Mutating a nanobody against the C-terminal domain of RskA

One charged side chain, an aspartate, stands out in a binding site otherwise made of small, greasy and uncharged polar residues. It lies in a loop of the target, the C-terminal domain of an anti-sigma K factor, RskA, from a Sphingomonas species. Beside it run strands lined with alanine, valine and threonine, and a second loop rich in proline. Anti-sigma factors are proteins that hold sigma factors, and so transcription, in check.

Target sequence: MLVAALGTEKPVPAVFEPATGRLRLAGSPAVAAGRVAQLWVIGGDATPHALGLLGDGDNALVLTGVDAARLVAGATLAVSDEPPGGSPQSTPTGPVVATGALRAV

The binder was a nanobody, a single antibody domain that reaches its target mainly through three loops, CDR1, CDR2 and CDR3.

Starting nanobody: QVQLQESGGGLVQSGGSLRLSCAASRNISDFNTIGWYRQAPGNQRELVASIIGGILDAYVDSVKGRFTISRDIAENTVYLQMNSLNPEDTAVYYCKGKRYGEDSPEEYWGKGTQVTVSS

Computed backbone of the complex, before any changes:
Amino acid sequence: MLVAALGTEKPVPAVFEPATGRLRLAGSPAVAAGRVAQLWVIGGDATPHALGLLGDGDNALVLTGVDAARLVAGATLAVSDEPPGGSPQSTPTGPVVATGALRAV
Amino acid sequence: QVQLQESGGGLVQSGGSLRLSCAASRNISDFNTIGWYRQAPGNQRELVASIIGGILDAYVDSVKGRFTISRDIAENTVYLQMNSLNPEDTAVYYCKGKRYGEDSPEEYWGKGTQVTVSS
Repeated sequence: MLVAALGTEKPVPAVFEPATGRLRLAGSPAVAAGRVAQLWVIGGDATPHALGLLGDGDNALVLTGVDAARLVAGATLAVSDEPPGGSPQSTPTGPVVATGALRAV
Repeated sequence: QVQLQESGGGLVQSGGSLRLSCAASRNISDFNTIGWYRQAPGNQRELVASIIGGILDAYVDSVKGRFTISRDIAENTVYLQMNSLNPEDTAVYYCKGKRYGEDSPEEYWGKGTQVTVSS
């Protein structure tokens, strides 16, 4: 079980179950009207890798393969504010609005 | 049009510290990503550290805990504080900025600053 708190003022809790690949967020960091929140993981290559788009309220994603393998203790989860449909690039194109480091519990 | 100018390189003994600076000719907040790459002789240029989306500081594992990236928006400058240097950190260090324009990404590179770590 890995956990992170995304952001500081009103942190969004995230929980990842390695055995199932399930990543759950209790909420979503706020983004500007007409924009979408996109979730990323950053590990030892210092490169953000997209995990999916977040909706309003609670979020659940099922990660597999390489995406699931990137979620280890010490990796950082980040959320960026992106155009509808998410970043048109392989990296964030809008501001990062929340970050949190994964840790084992 | 956009200029990035590195400074602060030099010769330092193993275990020493250096602080690199990258002065930008435009508002540093205009970059979606800004950071540092390095290139040792005979190697490809590799990412060291970057600031992504304004607040996300990212580091490759080989420098995590030893290097710190930061920025001063008022001075339009990005810094790389390098502590606990070892000879394997010897390289030319380049500042790189990337912004997304209307049509395509724009990338800007500095000319580089030499860092040499003696044993």

Every structure and every outcome here was computed; nobody made these proteins or measured their binding. Residues are numbered sequentially along each chain.

The lone charge is the target's D45. In the starting model, the nanobody's CDR2 did most of the work around it. I52 lay against the target's P48 and P92, I55 against V96, and L56 against I42, A78, V96 and T99, while G53 paired backbone to backbone with V96. From CDR1, N32 hydrogen-bonded to the backbone of T93. From CDR3, Y100 packed on Q89 and T93 and hydrogen-bonded to T91. Each candidate below was compared with the parent, the best design so far, and replaced it only if predicted to bind better.

The first candidate carried Y59H, near the end of CDR2, where the tyrosine lightly grazed the target's G43, G44 and A46. It was a better predicted binder and became the parent. H59 made the same slight contacts as the tyrosine, so the contacts do not explain the gain.

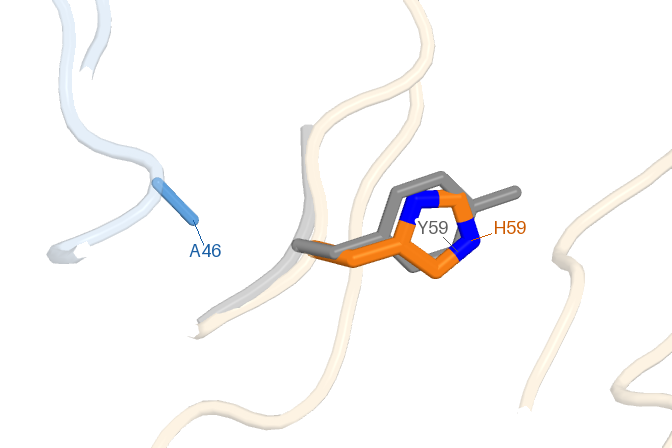
Y59H beside the target's A46, with the old side chain gray, the new one orange and the target blue. The close-ups each come from a single predicted structure, whose polar contacts are dashed; the description keeps to bonds found in a majority of the models.

L56V shortened a CDR2 side chain that packed on I42, V96 and T99 of the target. Predicted affinity fell sharply, and the parent was kept. The model gave no reliable bound arrangement for V56, so its contacts cannot be read. Valine is greasy but smaller than leucine, and probably filled the space less well.

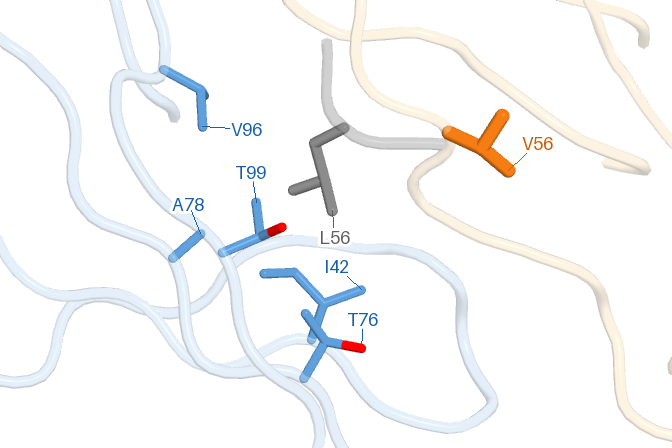
L56V laid onto the parent's pose, with the target's I42, T76, A78, V96 and T99.

N32E+I55L+Y100S touched all three loops. The parent's N32 bonded to the backbone of T93, I55 packed on V96, and Y100 packed on Q89 and T93 and bonded to T91. The candidate was a much poorer predicted binder, again without a dependable pose. Serine has no aromatic ring to replace tyrosine's, which may have contributed, but the three mutations cannot be separated.

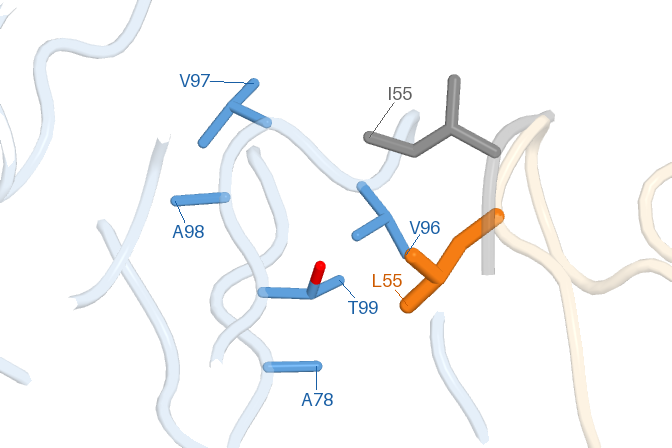
I55L laid onto the parent's pose, with the target's A78, V96, V97, A98 and T99.

I52N+I55V+L56Y changed three greasy CDR2 residues: I52 on P48 and P92, I55 on V96, and L56 on I42, V96 and T99. Computed binding went down by a wide margin, and no new contacts could be assigned with confidence. Asparagine is polar where isoleucine had met two prolines, a plausible part of the loss, though L56V had already shown that position 56 alone could be costly.

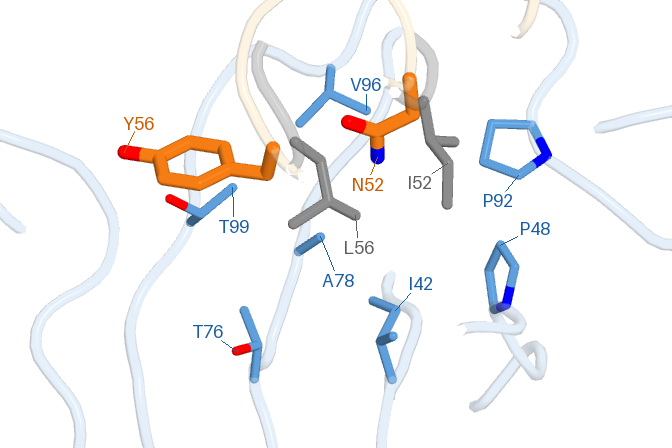
I52N and L56Y laid onto the parent's pose, with the target's I42, P48, T76, A78, P92, V96 and T99.

E102D+P105F moved to CDR3, to two residues with no steady contact with the target. Predicted affinity dropped steeply. The model did not settle on a credible placement for either new side chain, and since neither old residue had a contact to lose, the interface offers no explanation.

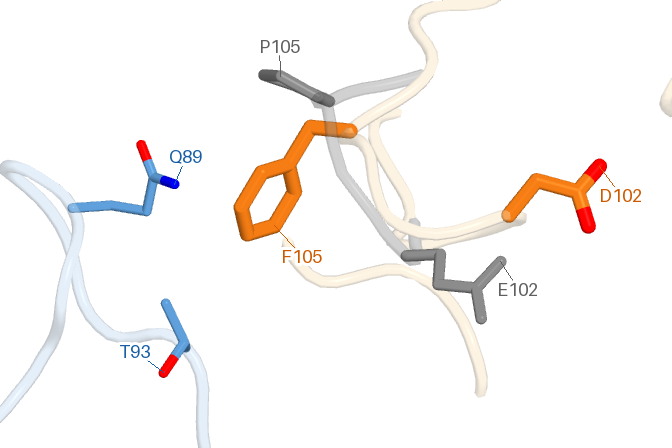
E102D and P105F laid onto the parent's pose, with the target's Q89 and T93.

I52T+A58G+Y100F altered two CDR2 residues and one in CDR3. I52 packed on P48 and P92, A58 on A46, and Y100 on Q89 and T93, with a hydrogen bond to T91. This was a far poorer predicted binder, and its pose could not be trusted. Phenylalanine keeps the ring but lacks the hydroxyl, so the bond to T91 may have been missed; the other two mutations could matter as much.

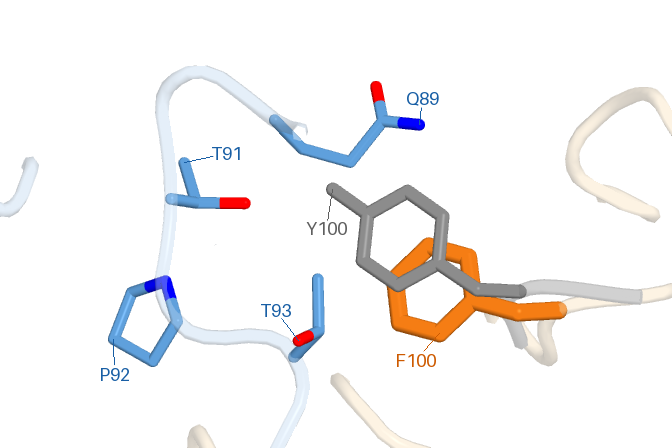
Y100F laid onto the parent's pose, with the target's Q89, T91, P92 and T93.

S50N+G53Y+I55R stayed within CDR2. S50 only brushed A46, G53 shared its backbone bond with V96, and I55 packed on the same valine. Computed binding fell heavily, with no firm pose to examine. Arginine brings a positive charge to a spot where isoleucine had met greasy V96, a likely but unproven cause.

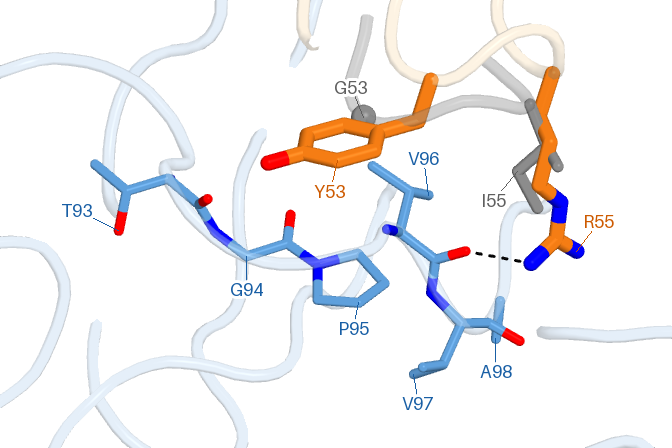
G53Y and I55R near the target's T93, G94, P95, V96, V97 and A98.

G53W+L56D+A58T also changed three CDR2 residues: G53, paired with the backbone of V96; L56, on I42, V96 and T99; and A58, on A46. The candidate was a much weaker predicted binder, and its contacts were left undetermined. A negative charge in place of leucine suits that greasy patch poorly and probably hurt, but tryptophan and threonine may have added to the damage.

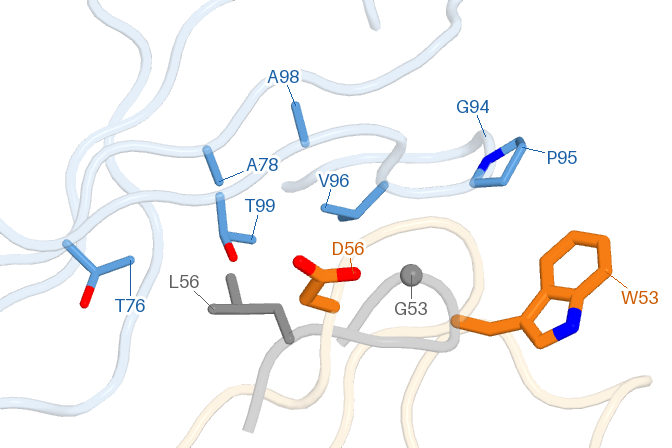
G53W and L56D laid onto the parent's pose, with the target's T76, A78, G94, P95, V96, A98 and T99.

D57E+P105F paired a CDR2 residue with one in CDR3, neither of which held a steady contact with the target. The candidate was a better predicted binder and became the parent. E57 still touched nothing steadily, but F105 now packed on Q89, and the backbone of the binder's D103 gained a hydrogen bond to Q89. The broad aromatic ring probably helped, although D57E was not tested apart from it.

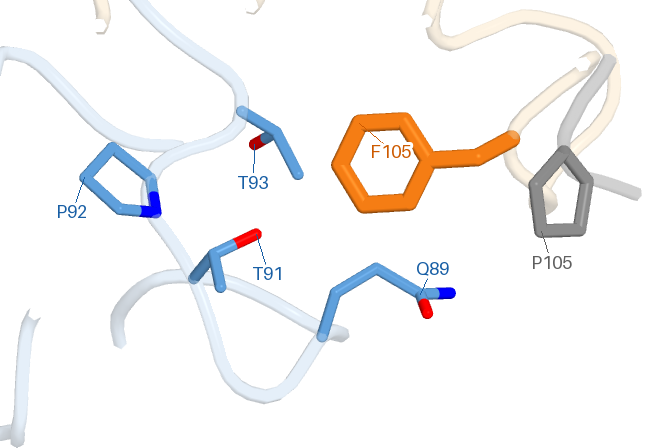
P105F near the target's Q89, T91, P92 and T93.

G53A+Y100F+S104K was built on this new parent. G53 paired with the backbone of V96, Y100 packed on P88, Q89 and T93, and S104 skimmed Q89. Predicted affinity fell far, and no placement was reliable. Even alanine adds a side chain where glycine has none, which may have disturbed the tight contact at V96, but the mutations were not separated.

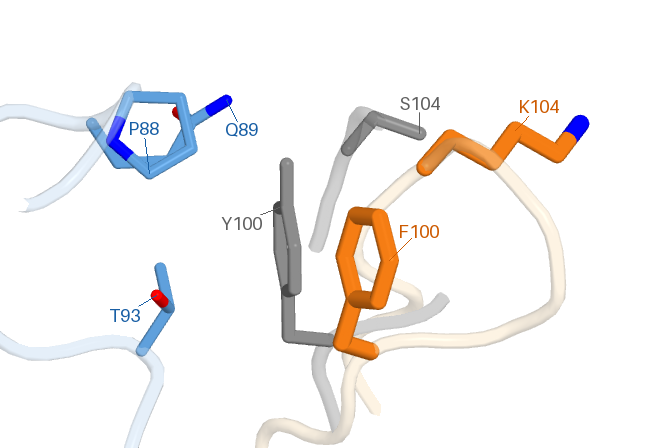
Y100F and S104K laid onto the parent's pose, with the target's P88, Q89 and T93.

H59Y+E106Y restored the original tyrosine in CDR2, where H59 grazed G43, G44 and A46, and changed E106, a CDR3 residue without steady contact. It was a much poorer predicted binder. Y59 made the same light contacts and Y106 made none that lasted, yet Y100 shifted from P88 and Q89 toward G94 and P95, and N32 lost its bond to the backbone of T93. That lost bond may account for part of the fall; which mutation caused it is unknown.

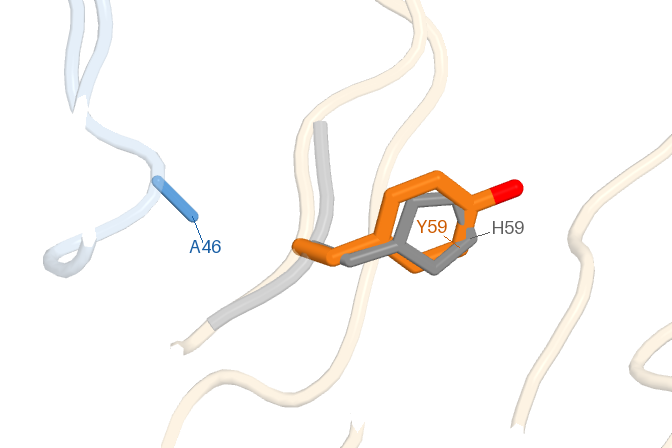
H59Y beside the target's A46.

I55Y+L56F placed aromatic rings at neighboring CDR2 positions, where I55 had packed on V96 and L56 on I42, A78, V96 and T99. Computed binding went down greatly, with no convincing pose. Both new side chains are greasy enough but larger than the old ones, so crowding is a reasonable guess.

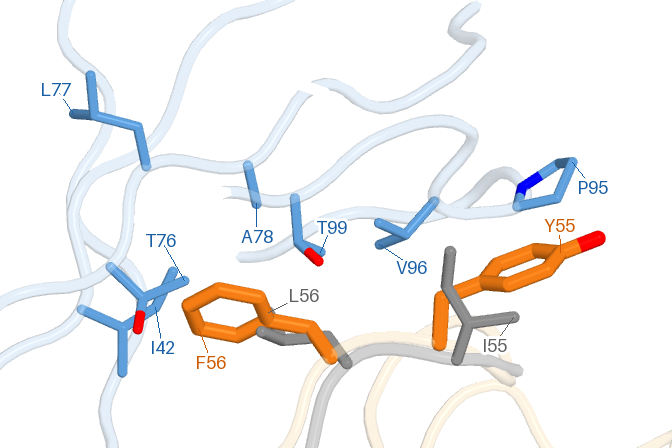
I55Y and L56F laid onto the parent's pose, with the target's I42, T76, L77, A78, P95, V96 and T99.

I52K+G53D+S104L exchanged I52, on P48 and P92; G53, paired with the backbone of V96; and S104, which slightly touched Q89. Predicted affinity collapsed, and the new contacts remained unclear. Lysine carries a charge to the two prolines that isoleucine had covered, a probable handicap, though not an isolated one.

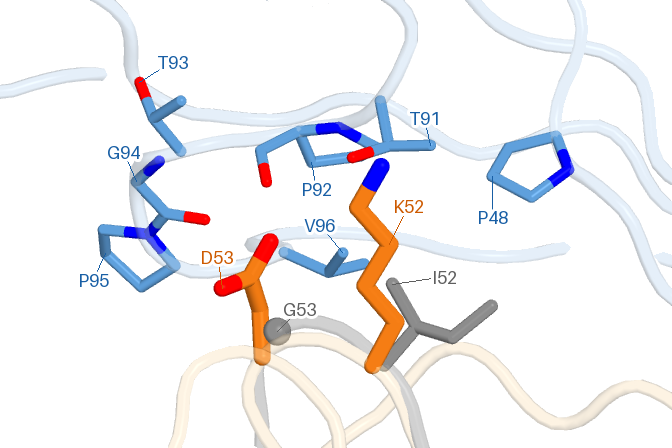
I52K and G53D laid onto the parent's pose, with the target's P48, T91, P92, T93, G94, P95 and V96.

H59Y+F105H again put tyrosine in place of H59, which grazed G43, G44 and A46, and replaced F105, which packed on Q89. The result was a poorer predicted binder, though the drop was less severe than most. Y59 kept the light contacts, while H105 held nothing steadily and the D103 backbone bond to Q89 disappeared. Y100 left P88 and packed on T91. Histidine's smaller, more polar ring may have served Q89 less well, but H59Y could share the blame.

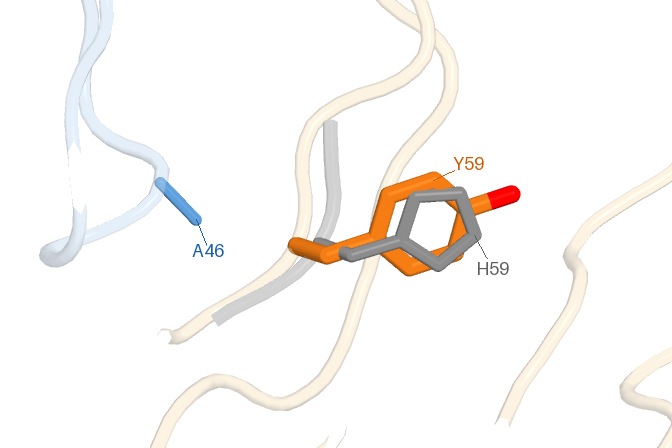
H59Y beside the target's A46.

S50N+I52R changed S50, which lightly met A46, and I52, which packed on P48 and P92. This candidate was a far weaker predicted binder, with no pose worth interpreting. Arginine is long and charged, a likely mismatch for the prolines, while the part played by S50N stayed open.

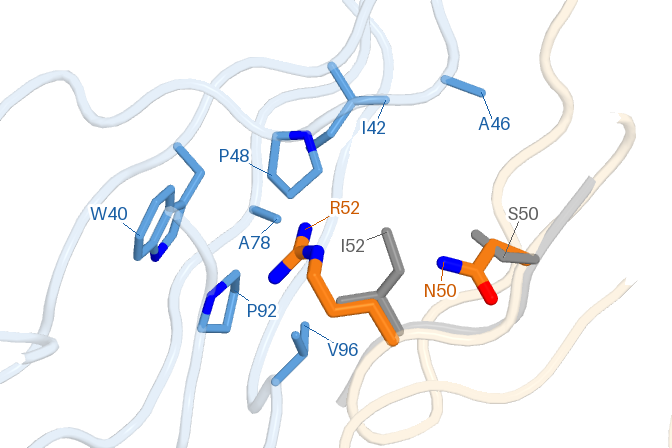
S50N and I52R laid onto the parent's pose, with the target's W40, I42, A46, P48, A78, P92 and V96.

R99T+E102D+S104K altered three CDR3 residues. R99 and E102 had no steady contact, and S104 only skimmed Q89. Predicted affinity rose, and the candidate became the parent. The three new residues touched the target no more than the old ones had. Elsewhere, N32 added a hydrogen bond to the backbone of P92, while Y100 lost its packing on P88. The extra bond may have helped, but the gain cannot be assigned to any one mutation.

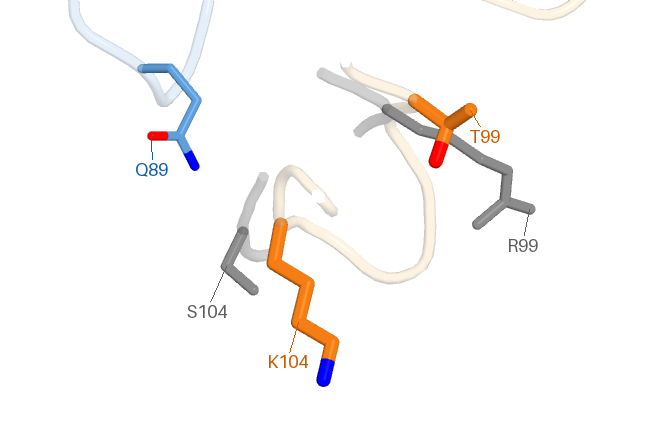
R99T and S104K near the target's Q89.

N32H+I55L+F105D replaced N32, bonded to the backbone of P92 and T93; I55, packed on V96; and F105, packed on Q89. Computed binding went down severely, and the model offered no sound pose. Aspartate has a charge and no ring, so it probably could not stand in for phenylalanine on Q89, though the other two mutations cloud the case.

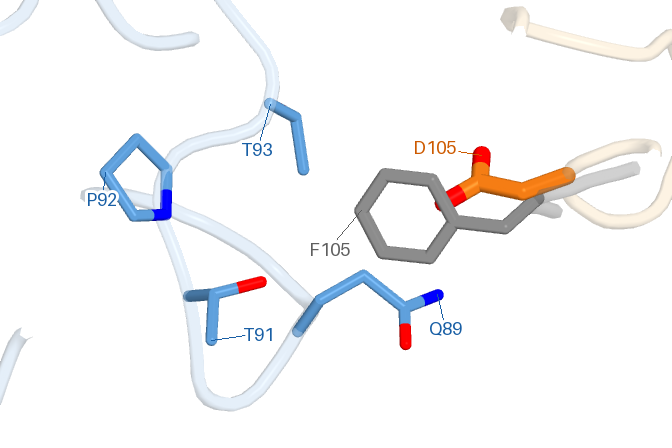
F105D laid onto the parent's pose, with the target's Q89, T91, P92 and T93.

The best design overall therefore carried Y59H, D57E, P105F, R99T, E102D and S104K, and was a far better predicted binder than the starting nanobody.

Best nanobody: QVQLQESGGGLVQSGGSLRLSCAASRNISDFNTIGWYRQAPGNQRELVASIIGGILEAHVDSVKGRFTISRDIAENTVYLQMNSLNPEDTAVYYCKGKTYGDDKFEEYWGKGTQVTVSS

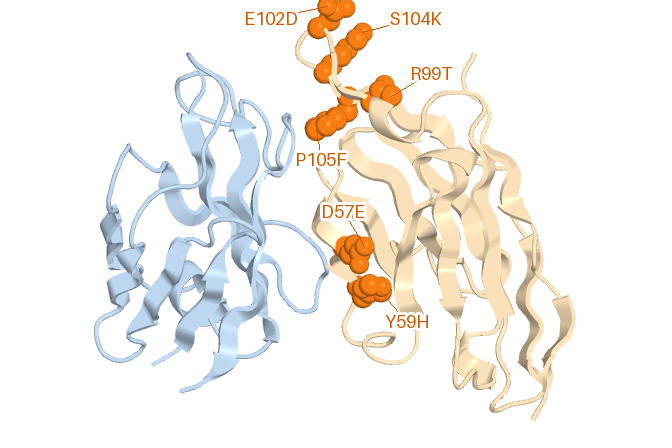
The whole complex, target pale blue and binder pale orange, with the side chains that differ from the start shown as orange spheres.

The predictions favor a binder that leaves the CDR2 core alone. Position 56 is the clearest case: leucine did best, valine alone was costly, and tyrosine, aspartate and phenylalanine failed in combinations. Position 52 appears to want greasy isoleucine against P48 and P92, since asparagine, threonine, lysine and arginine all appeared in failed candidates. Position 55 seems to want isoleucine itself against V96, as even leucine and valine appeared only in losing sets. Glycine is the safest choice at 53, where its backbone meets V96. These last three lessons rest on combined mutations.

Around the proline-rich loop, the models favor asparagine at 32, tyrosine at 100 and an aromatic side chain at 105, with phenylalanine the best seen on Q89. P105F also appeared in one failed candidate, so it was no guarantee. Histidine at 59 was favored over tyrosine, alone at first and in keeping with two later combinations, for reasons the contacts do not show. The CDR3 residues at the edge, 99, 102 and 104, tolerated change, but E102D and S104K each also appeared in a failed set. What to avoid, on this evidence, is charge or altered bulk in the greasy CDR2 core, and the loss of the aromatic contact with Q89.